# Changing side chains in a minibinder against a DUF2442 protein

The target was a DUF2442 domain-containing protein from the Terrabacteria group.

Target sequence: MFHKIKSVTPEKNYRLLVQFSEGTTKQYDVLHLFGKWPAFQELKDTPGLFRCVHVDTGGYGISWNDEIDLECEELWNNGKTIATPFDDLLSFGDATFLWGLNESTLRKAIQYGKLVNGIDVQKFGKQWIITKSAMRREYGEPKNKAVNSKFESLS

Starting minibinder, 63 residues: MRRVDLSGASPEERRAFVMAALREFAEELGPEYEEDGSTTLEDIKSALRRYVYENYGASLSYR

Folding the sequences together gives this model.
Amino acid sequence: MFHKIKSVTPEKNYRLLVQFSEGTTKQYDVLHLFGKWPAFQELKDTPGLFRCVHVDTGGYGISWNDEIDLECEELWNNGKTIATPFDDLLSFGDATFLWGLNESTLRKAIQYGKLVNGIDVQKFGKQWIITKSAMRREYGEPKNKAVNSKFESLS
Amino acid sequence: MRRVDLSGASPEERRAFVMAALREFAEELGPEYEEDGSTTLEDIKSALRRYVYENYGASLSYR
């Protein structure tokens, strides 16, 4: 399985929120590195440096500067997988696949007020986004497993 | 920037906040994400997370 980093967000207490391309979110604690790797001490000692973190080209790591970086595998192996409210968001394509429905079913549900715009669903550009919570409320438990992100991981 | 503290919030309250933020974000930038139809859900979630961090200072991931 190949892992690539989609985004990294600095958080309080020297933690990172790392989103991987297949959809996994991990929280990584940089504090444990300060005693092992003297270069990482600069993240504490230089105001603002910690917040400068960015994803390296290609998604193979993250960097704060030329001296301080972490590999994707370190973040994957030593990060804690967490649930976030962003995980509850689905595209209509994913939602209809997981629940075994047609998109027309969801569009009609909006029309009839069973799915409330701004609460259960929201249009973003040409896409509709829906919460897992709304899907469970209206249609019960999903019938299928998520496959799309795993296909990206096979390449 | 408006500060939001969700550290004691229920999953439902956090979900409601995310949907409200998504609506704001979609109204400001949604048309611009349509230029070729290649924007994925993960792209939208990544951009939304950054939007929330920059505009509200909120952390929705740690408790």
């Amino acid at each position: 399985m190949f892992h690539k980093i989609k985004s990294v967000t600095p958080e309080k207490n020297y933690r990172l929120l790392v989103q991987f391309s297949e959809g996994t979110t991990k929280q990584y604690d940089v504090l444990h590195l300060f005693g092992k790797w003297p270069a990482f001490q600069e993240l504490k000692d230089t105001p603002g440096l910690f917040r400068c973190v960015h994803v390296d080209t290609g998604g193979y790591g993250i960097s704060w500067n030329d001296e301080i970086d972490l590999e994707c595998e370190e973040l994957w192996n030593n990060g804690k997988t967490i649930a976030t409210p962003f995980d509850d968001l689905l595209s209509f394509g994913d939602a209809t696949f997981l629940w075994g429905l047609n998109e027309s079913t969801l569009r009609k549900a909006i029309q009839y007020g069973k799915l409330v715009n701004g609460i259960d669903v929201q249009k973003f550009g040409k896409q509709w986004i829906i919460t897992k919570s709304a899907m469970r409320r209206e249609y019960g438990e999903p019938k299928n497993k998520a496959v799309n992100s795993k296909f990206e991981s096979l390449s | 920037m408006r500060r939001v503290d969700l550290s004691g919030a229920s999953p439902e309250e956090r979900r409601a906040f995310v949907m409200a933020a998504l609506r704001e974000f979609a109204e400001e930038l949604g048309p611009e994400y349509e230029e070729d139809g290649s924007t994925t859900l993960e792209d939208i979630k990544s951009a939304l997370r950054r939007y929330v961090y920059e505009n509200y200072g909120a952390s929705l991931s740690y408790r």

The site combined a helical patch around target Pro85 and Phe86 with strands bearing Phe124 and Ile129 in one region and Thr9, Glu11 and Leu17 in another. The binder covered it with two helices and adjoining loops. All structures and binding outcomes here were computed, not measured.

## Trial 1: R14L

Binder Arg14, in the first helix, rested against target Pro85. With R14L introduced, the predicted affinity rose. Leu14 kept that contact, and its nonpolar side chain probably suited the proline ring better than a long, charged one. The change entered the parent sequence, the best design so far and the basis for the next trial.

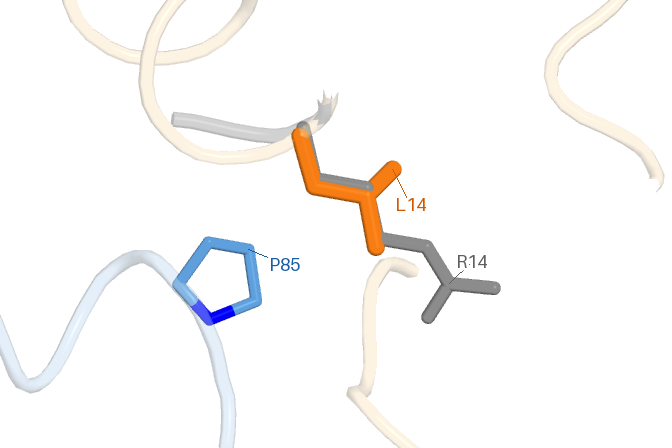
R14L beside target Pro85, with the old side chain gray, the new one orange and the target's residues blue. These views use one predicted model apiece and draw its polar contacts as dashes; the discussion ignores those that don't recur across predictions.

## Trial 2: R23K

In the first helix, binder Arg23 lay against target Gln122. The R23K variant was predicted to bind about as tightly as the parent sequence. Lys23 made the same contact, suggesting that either long, positive side chain served. The change was not kept.

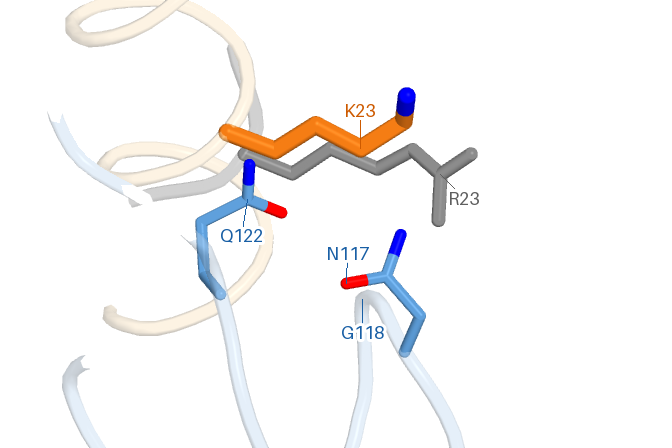
R23K with target Asn117, Gly118 and Gln122.

## Trial 3: F25L and S59T

Binder Phe25, in the first helix, met target Phe124, while loop residue Ser59 only grazed target Thr9, Pro10, Glu11 and Leu17. In the F25L/S59T variant, the modelled hold on the target was stronger. Leu25 still met Phe124, and Thr59 settled against Thr9, Glu11 and Leu17, hydrogen bonding to Glu11. Threonine's extra methyl group may have improved the fit, although neither change was tested alone. Both were carried forward.

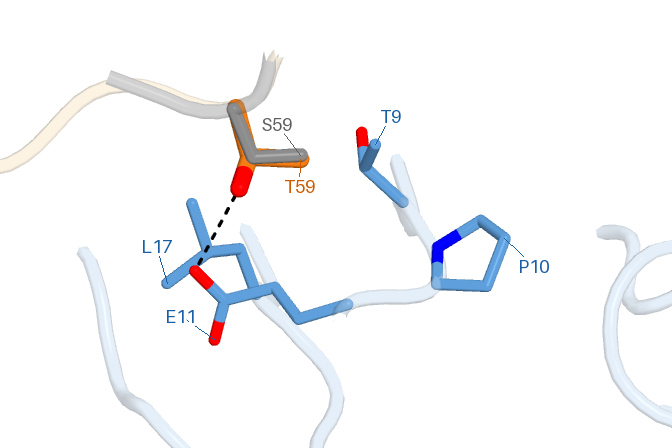
S59T with target Thr9, Pro10, Glu11 and Leu17.

## Trial 4: G30Q and R49M

Binder loop residue Gly30 had no lasting contact. Arg49, in the second helix, touched target Gln19 and Phe86 and hydrogen bonded to Thr25 and Thr84. Built from the parent sequence, the G30Q/R49M variant was computed to be neither stronger nor weaker. Gln30 brushed target Gly125, while Met49 lay against target Leu17, Gln19 and Phe86. Nonpolar contact perhaps offset the lost hydrogen bonds. Neither change was kept.

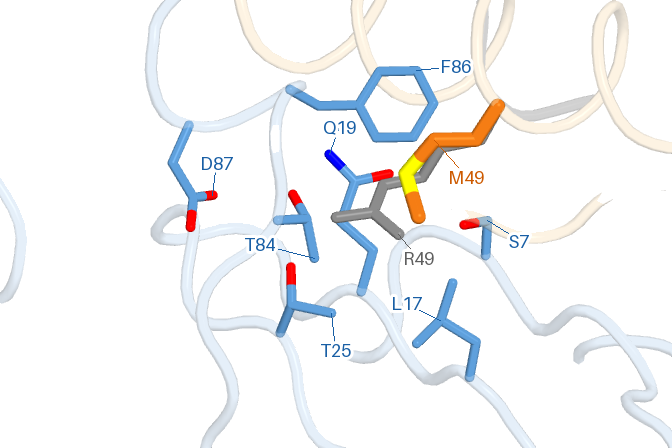
R49M with target Leu17, Gln19, Thr25, Thr84 and Phe86.

## Trial 5: Y33D

Binder Tyr33 reached from a loop to target Phe124 and Gly125. Compared with the parent sequence, Y33D produced equivalent predicted binding. Asp33 made no persistent contact, so the ring apparently contributed little, or a new contact between binder Ile44 and target Ile129 compensated. Tyr33 stayed.

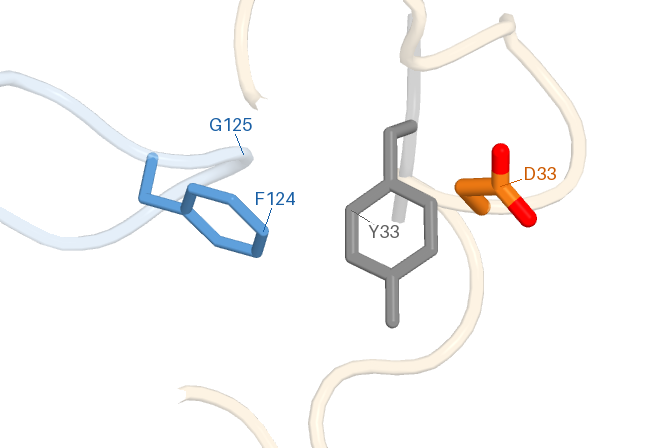
Y33D with target Phe124 and Gly125.

## Trial 6: R15H and K45E

Binder Arg15, in the first helix, formed a salt bridge with target Asp88 and touched Ser133. Binder Lys45, in the second, lay against target Phe86 and Leu89 and hydrogen bonded to the Phe86 backbone. Engineered into the parent sequence, R15H and K45E greatly loosened predicted binding.

His15 scarcely reached the target. Glu45 still touched Phe86 but lost the hydrogen bond and sat near target Asp87. Repulsion between these acids, together with the missing polar bonds, plausibly explained the drop. Both changes were discarded.

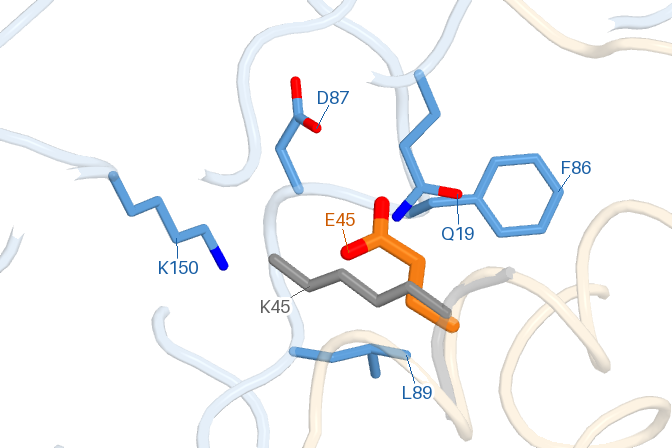
K45E with target Phe86, Asp87 and Leu89.

## Trial 7: I44L and K45M

In the second helix, binder Ile44 touched target Phe124, while Lys45 contacted target Phe86 and Leu89. With I44L and K45M introduced, the computed affinity fell. Leu44 reached target Ile129 as well as Phe124, but Met45 retained only Leu89. Methionine cannot replace lysine's hydrogen bond to the Phe86 backbone, a possible cause, though the pair was not separated. The parent sequence stood.

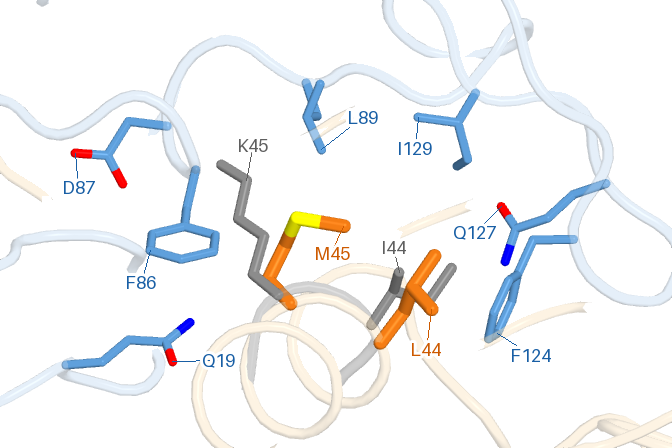
K45M and I44L with target Phe86, Leu89, Phe124 and Ile129.

## Trial 8: L60Y

Binder loop residue Leu60 sat on target Pro85 and Phe86. The L60Y variant was predicted to bind less tightly than the parent sequence. Tyr60 added contacts with target Leu17 and Thr84, but binder Thr59 lost its hydrogen bond to target Glu11, and binder Arg49 its bond to Thr84. The larger ring probably gained surface at its neighbours' expense. Leu60 was retained.

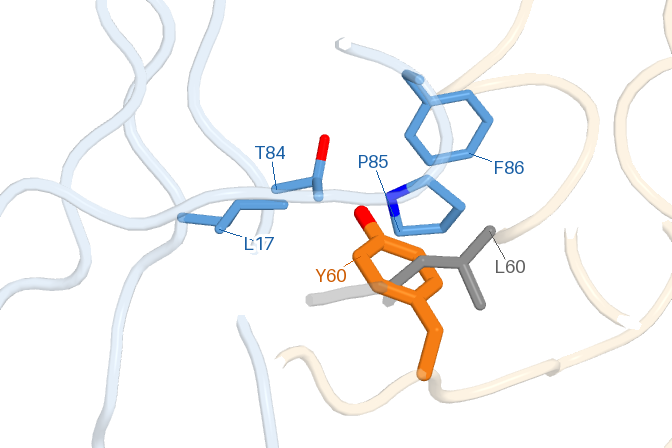
L60Y with target Leu17, Thr84, Pro85 and Phe86.

## Trial 9: L41F and T59G

Binder Leu41, in the second helix, met target Leu89 and Leu90, and binder Thr59 engaged target Thr9, Glu11 and Leu17. In the L41F/T59G variant, the predicted hold was weaker. Phe41 additionally reached target Ser91 and Ile129, whereas Gly59 only skimmed Glu11. Losing threonine's contacts and making the loop more flexible may have outweighed any benefit from the ring. Neither change was kept.

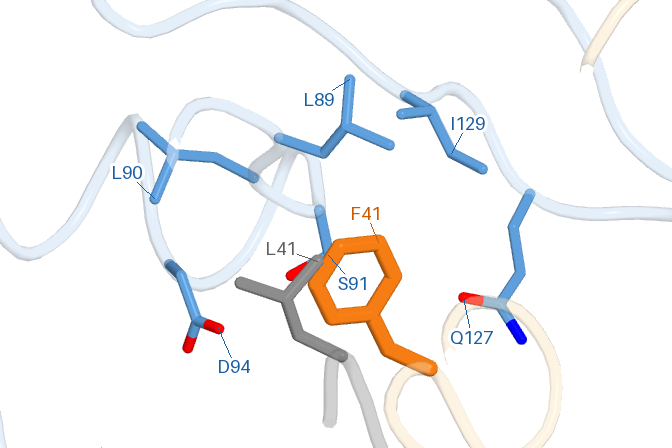
L41F with target Leu89, Leu90, Ser91 and Ile129.

## Trial 10: V18F and L48F

Binder Val18, in the first helix, nestled against target Pro85, Phe86 and Leu89, and Leu48 met Phe86 from the second helix. Built from the parent sequence, the V18F/L48F variant was predicted to be by far the weaker binder. It could not be placed reliably on the target, so its contacts were unknown. Two bulky rings may have overcrowded this patch or disturbed the binder's fold. Both were rejected.

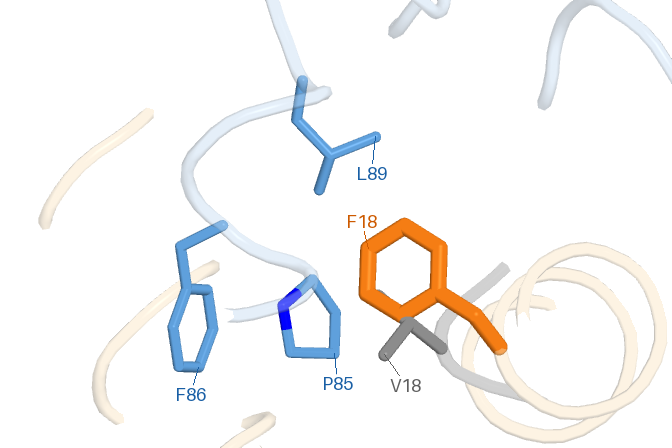
V18F with target Pro85, Phe86 and Leu89.

## Trial 11: R15K and A26S

In the first helix, binder Arg15 paired with target Asp88 and touched Ser133, while binder Ala26 met target Phe124. Compared with the parent sequence, R15K with A26S produced equivalent modelled binding. Lys15 preserved the salt bridge, and Ser26 stayed on Phe124 while hydrogen bonding to the backbone of target Lys123. That bond may merely have replaced one with water. The parent sequence was unchanged.

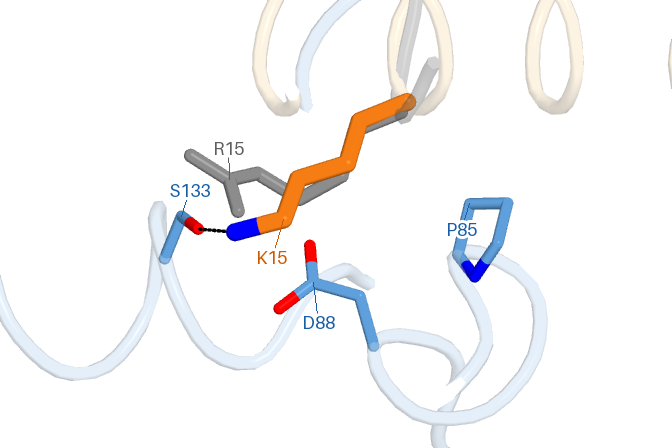
R15K with target Pro85, Asp88 and Ser133.

## Trial 12: L41A

Binder Leu41 rested on the target strand residues Leu89 and Leu90. Engineered into the parent sequence, L41A preserved predicted binding. Ala41 gave up both contacts and only brushed target Ser91 and Asp94, suggesting that bulk here mattered little. The change was not adopted.

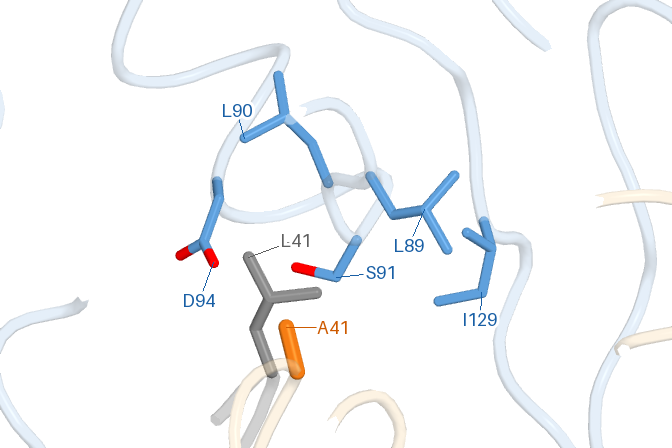
L41A with target Leu89, Leu90, Ser91 and Asp94.

## Trial 13: L60D

Binder Leu60 lay against the rings of target Pro85 and Phe86. With L60D introduced, the expected affinity fell. Asp60 touched target Lys12 instead, and binder Thr59 lost its packing against target Thr9, Glu11 and Leu17. A charged group probably suited the nonpolar patch poorly and shifted the loop. Leu60 stayed.

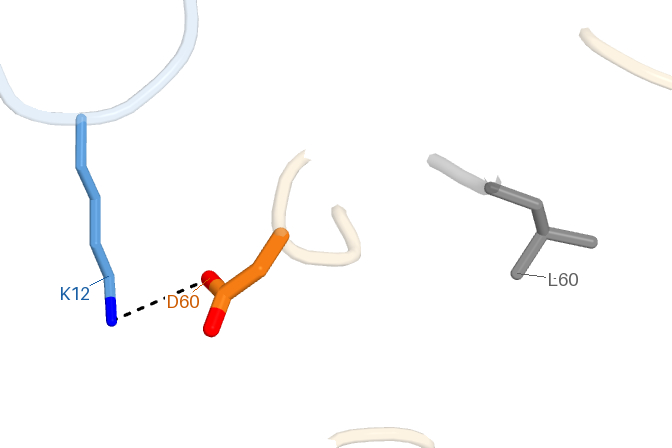
L60D near target Lys12, with the old binder laid onto the new pose.

## Trial 14: L14A and L25K

Along the first helix, binder Leu14 touched target Pro85 and binder Leu25 touched target Phe124. The L14A/L25K variant was computed to bind less tightly than the parent sequence. Both new residues kept those partners, so their contacts did not explain the result. Alanine's smaller surface or lysine's charge may have weakened the nonpolar packing. Both changes were dropped.

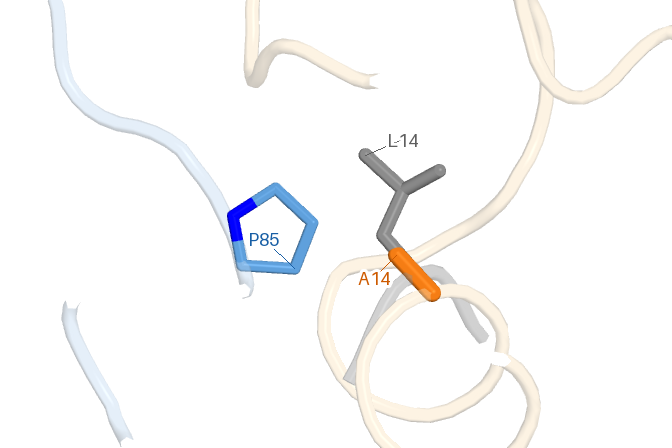
L14A beside target Pro85.

## Trial 15: E34Y

Binder loop residue Glu34 touched target Lys126 and hydrogen bonded to its backbone. In the E34Y variant, the predicted hold was essentially unchanged. Tyr34 lay against target Phe124 instead, apparently exchanging a polar contact for a nonpolar one of similar worth. Glu34 was retained.

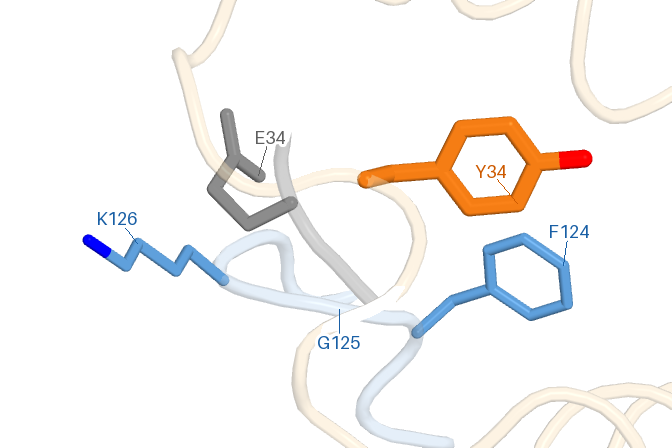
E34Y with target Phe124, Gly125 and Lys126.

## Trial 16: R15I and R63N

Binder Arg15 contacted target Ser133 and formed its salt bridge with Asp88, while the binder's terminal Arg63 had no stable partner. Built from the parent sequence, the R15I/R63N variant was the stronger predicted binder. Ile15 lay against target Asp88 and Thr131, and Asn63 remained free. Compact packing may have been worth more than the salt bridge, but a contribution from R63N could not be excluded. Both changes were carried forward.

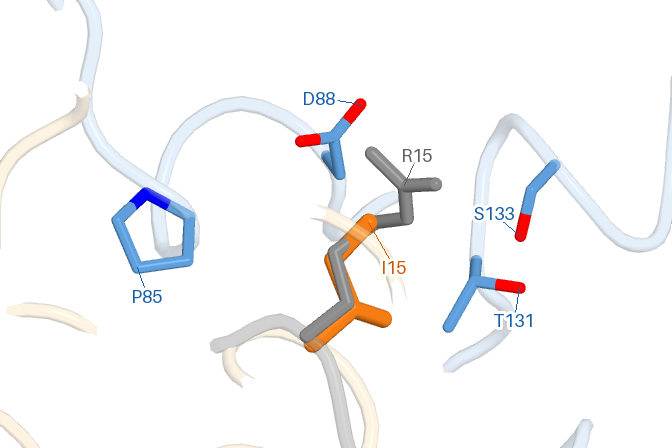
R15I with target Pro85, Asp88, Thr131 and Ser133.

## What the predictions favored

The best design combined R14L, R15I, F25L, S59T and R63N. Its predicted binding was far better than that of the starting design, and its interface was modelled with confidence.

Final sequence: MRRVDLSGASPEELIAFVMAALRELAEELGPEYEEDGSTTLEDIKSALRRYVYENYGATLSYN

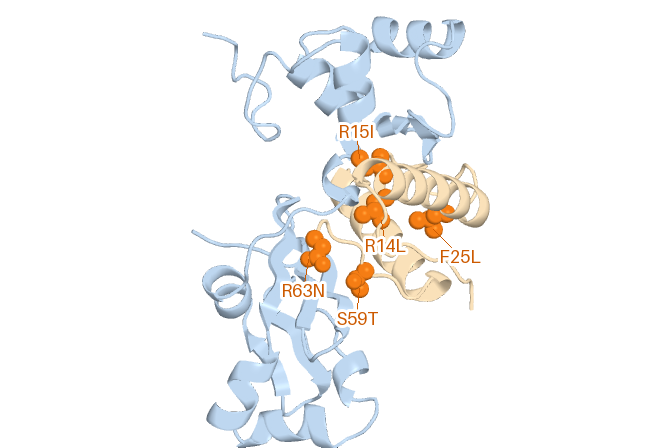
The final complex, with the target pale blue, the binder pale orange and side chains that differ from the start as orange spheres.

The predictions favored medium-sized aliphatic side chains around target Pro85 and Phe86, supplied by binder Leu14, Val18, Leu48 and Leu60, with Ile15 nearby. Binder Leu25, Ile44 and the untested Leu22 helped cover target Phe124. Among polar residues, they favored binder Thr59 against target Glu11 and a hydrogen bond donor, Lys45, at the Phe86 backbone. Many of these preferences were inferred from paired changes.

Binder positions 23, 33, 34 and 41 tolerated single substitutions, and 26, 30 and 49 tolerated paired ones. The predictions argued against tyrosine or aspartate at 60 and against the combinations that put glycine at 59, methionine at 45, or alanine at 14 with lysine at 25. Least favored were phenylalanines at both 18 and 48, and histidine at 15 together with an acid at 45, beside target Asp87.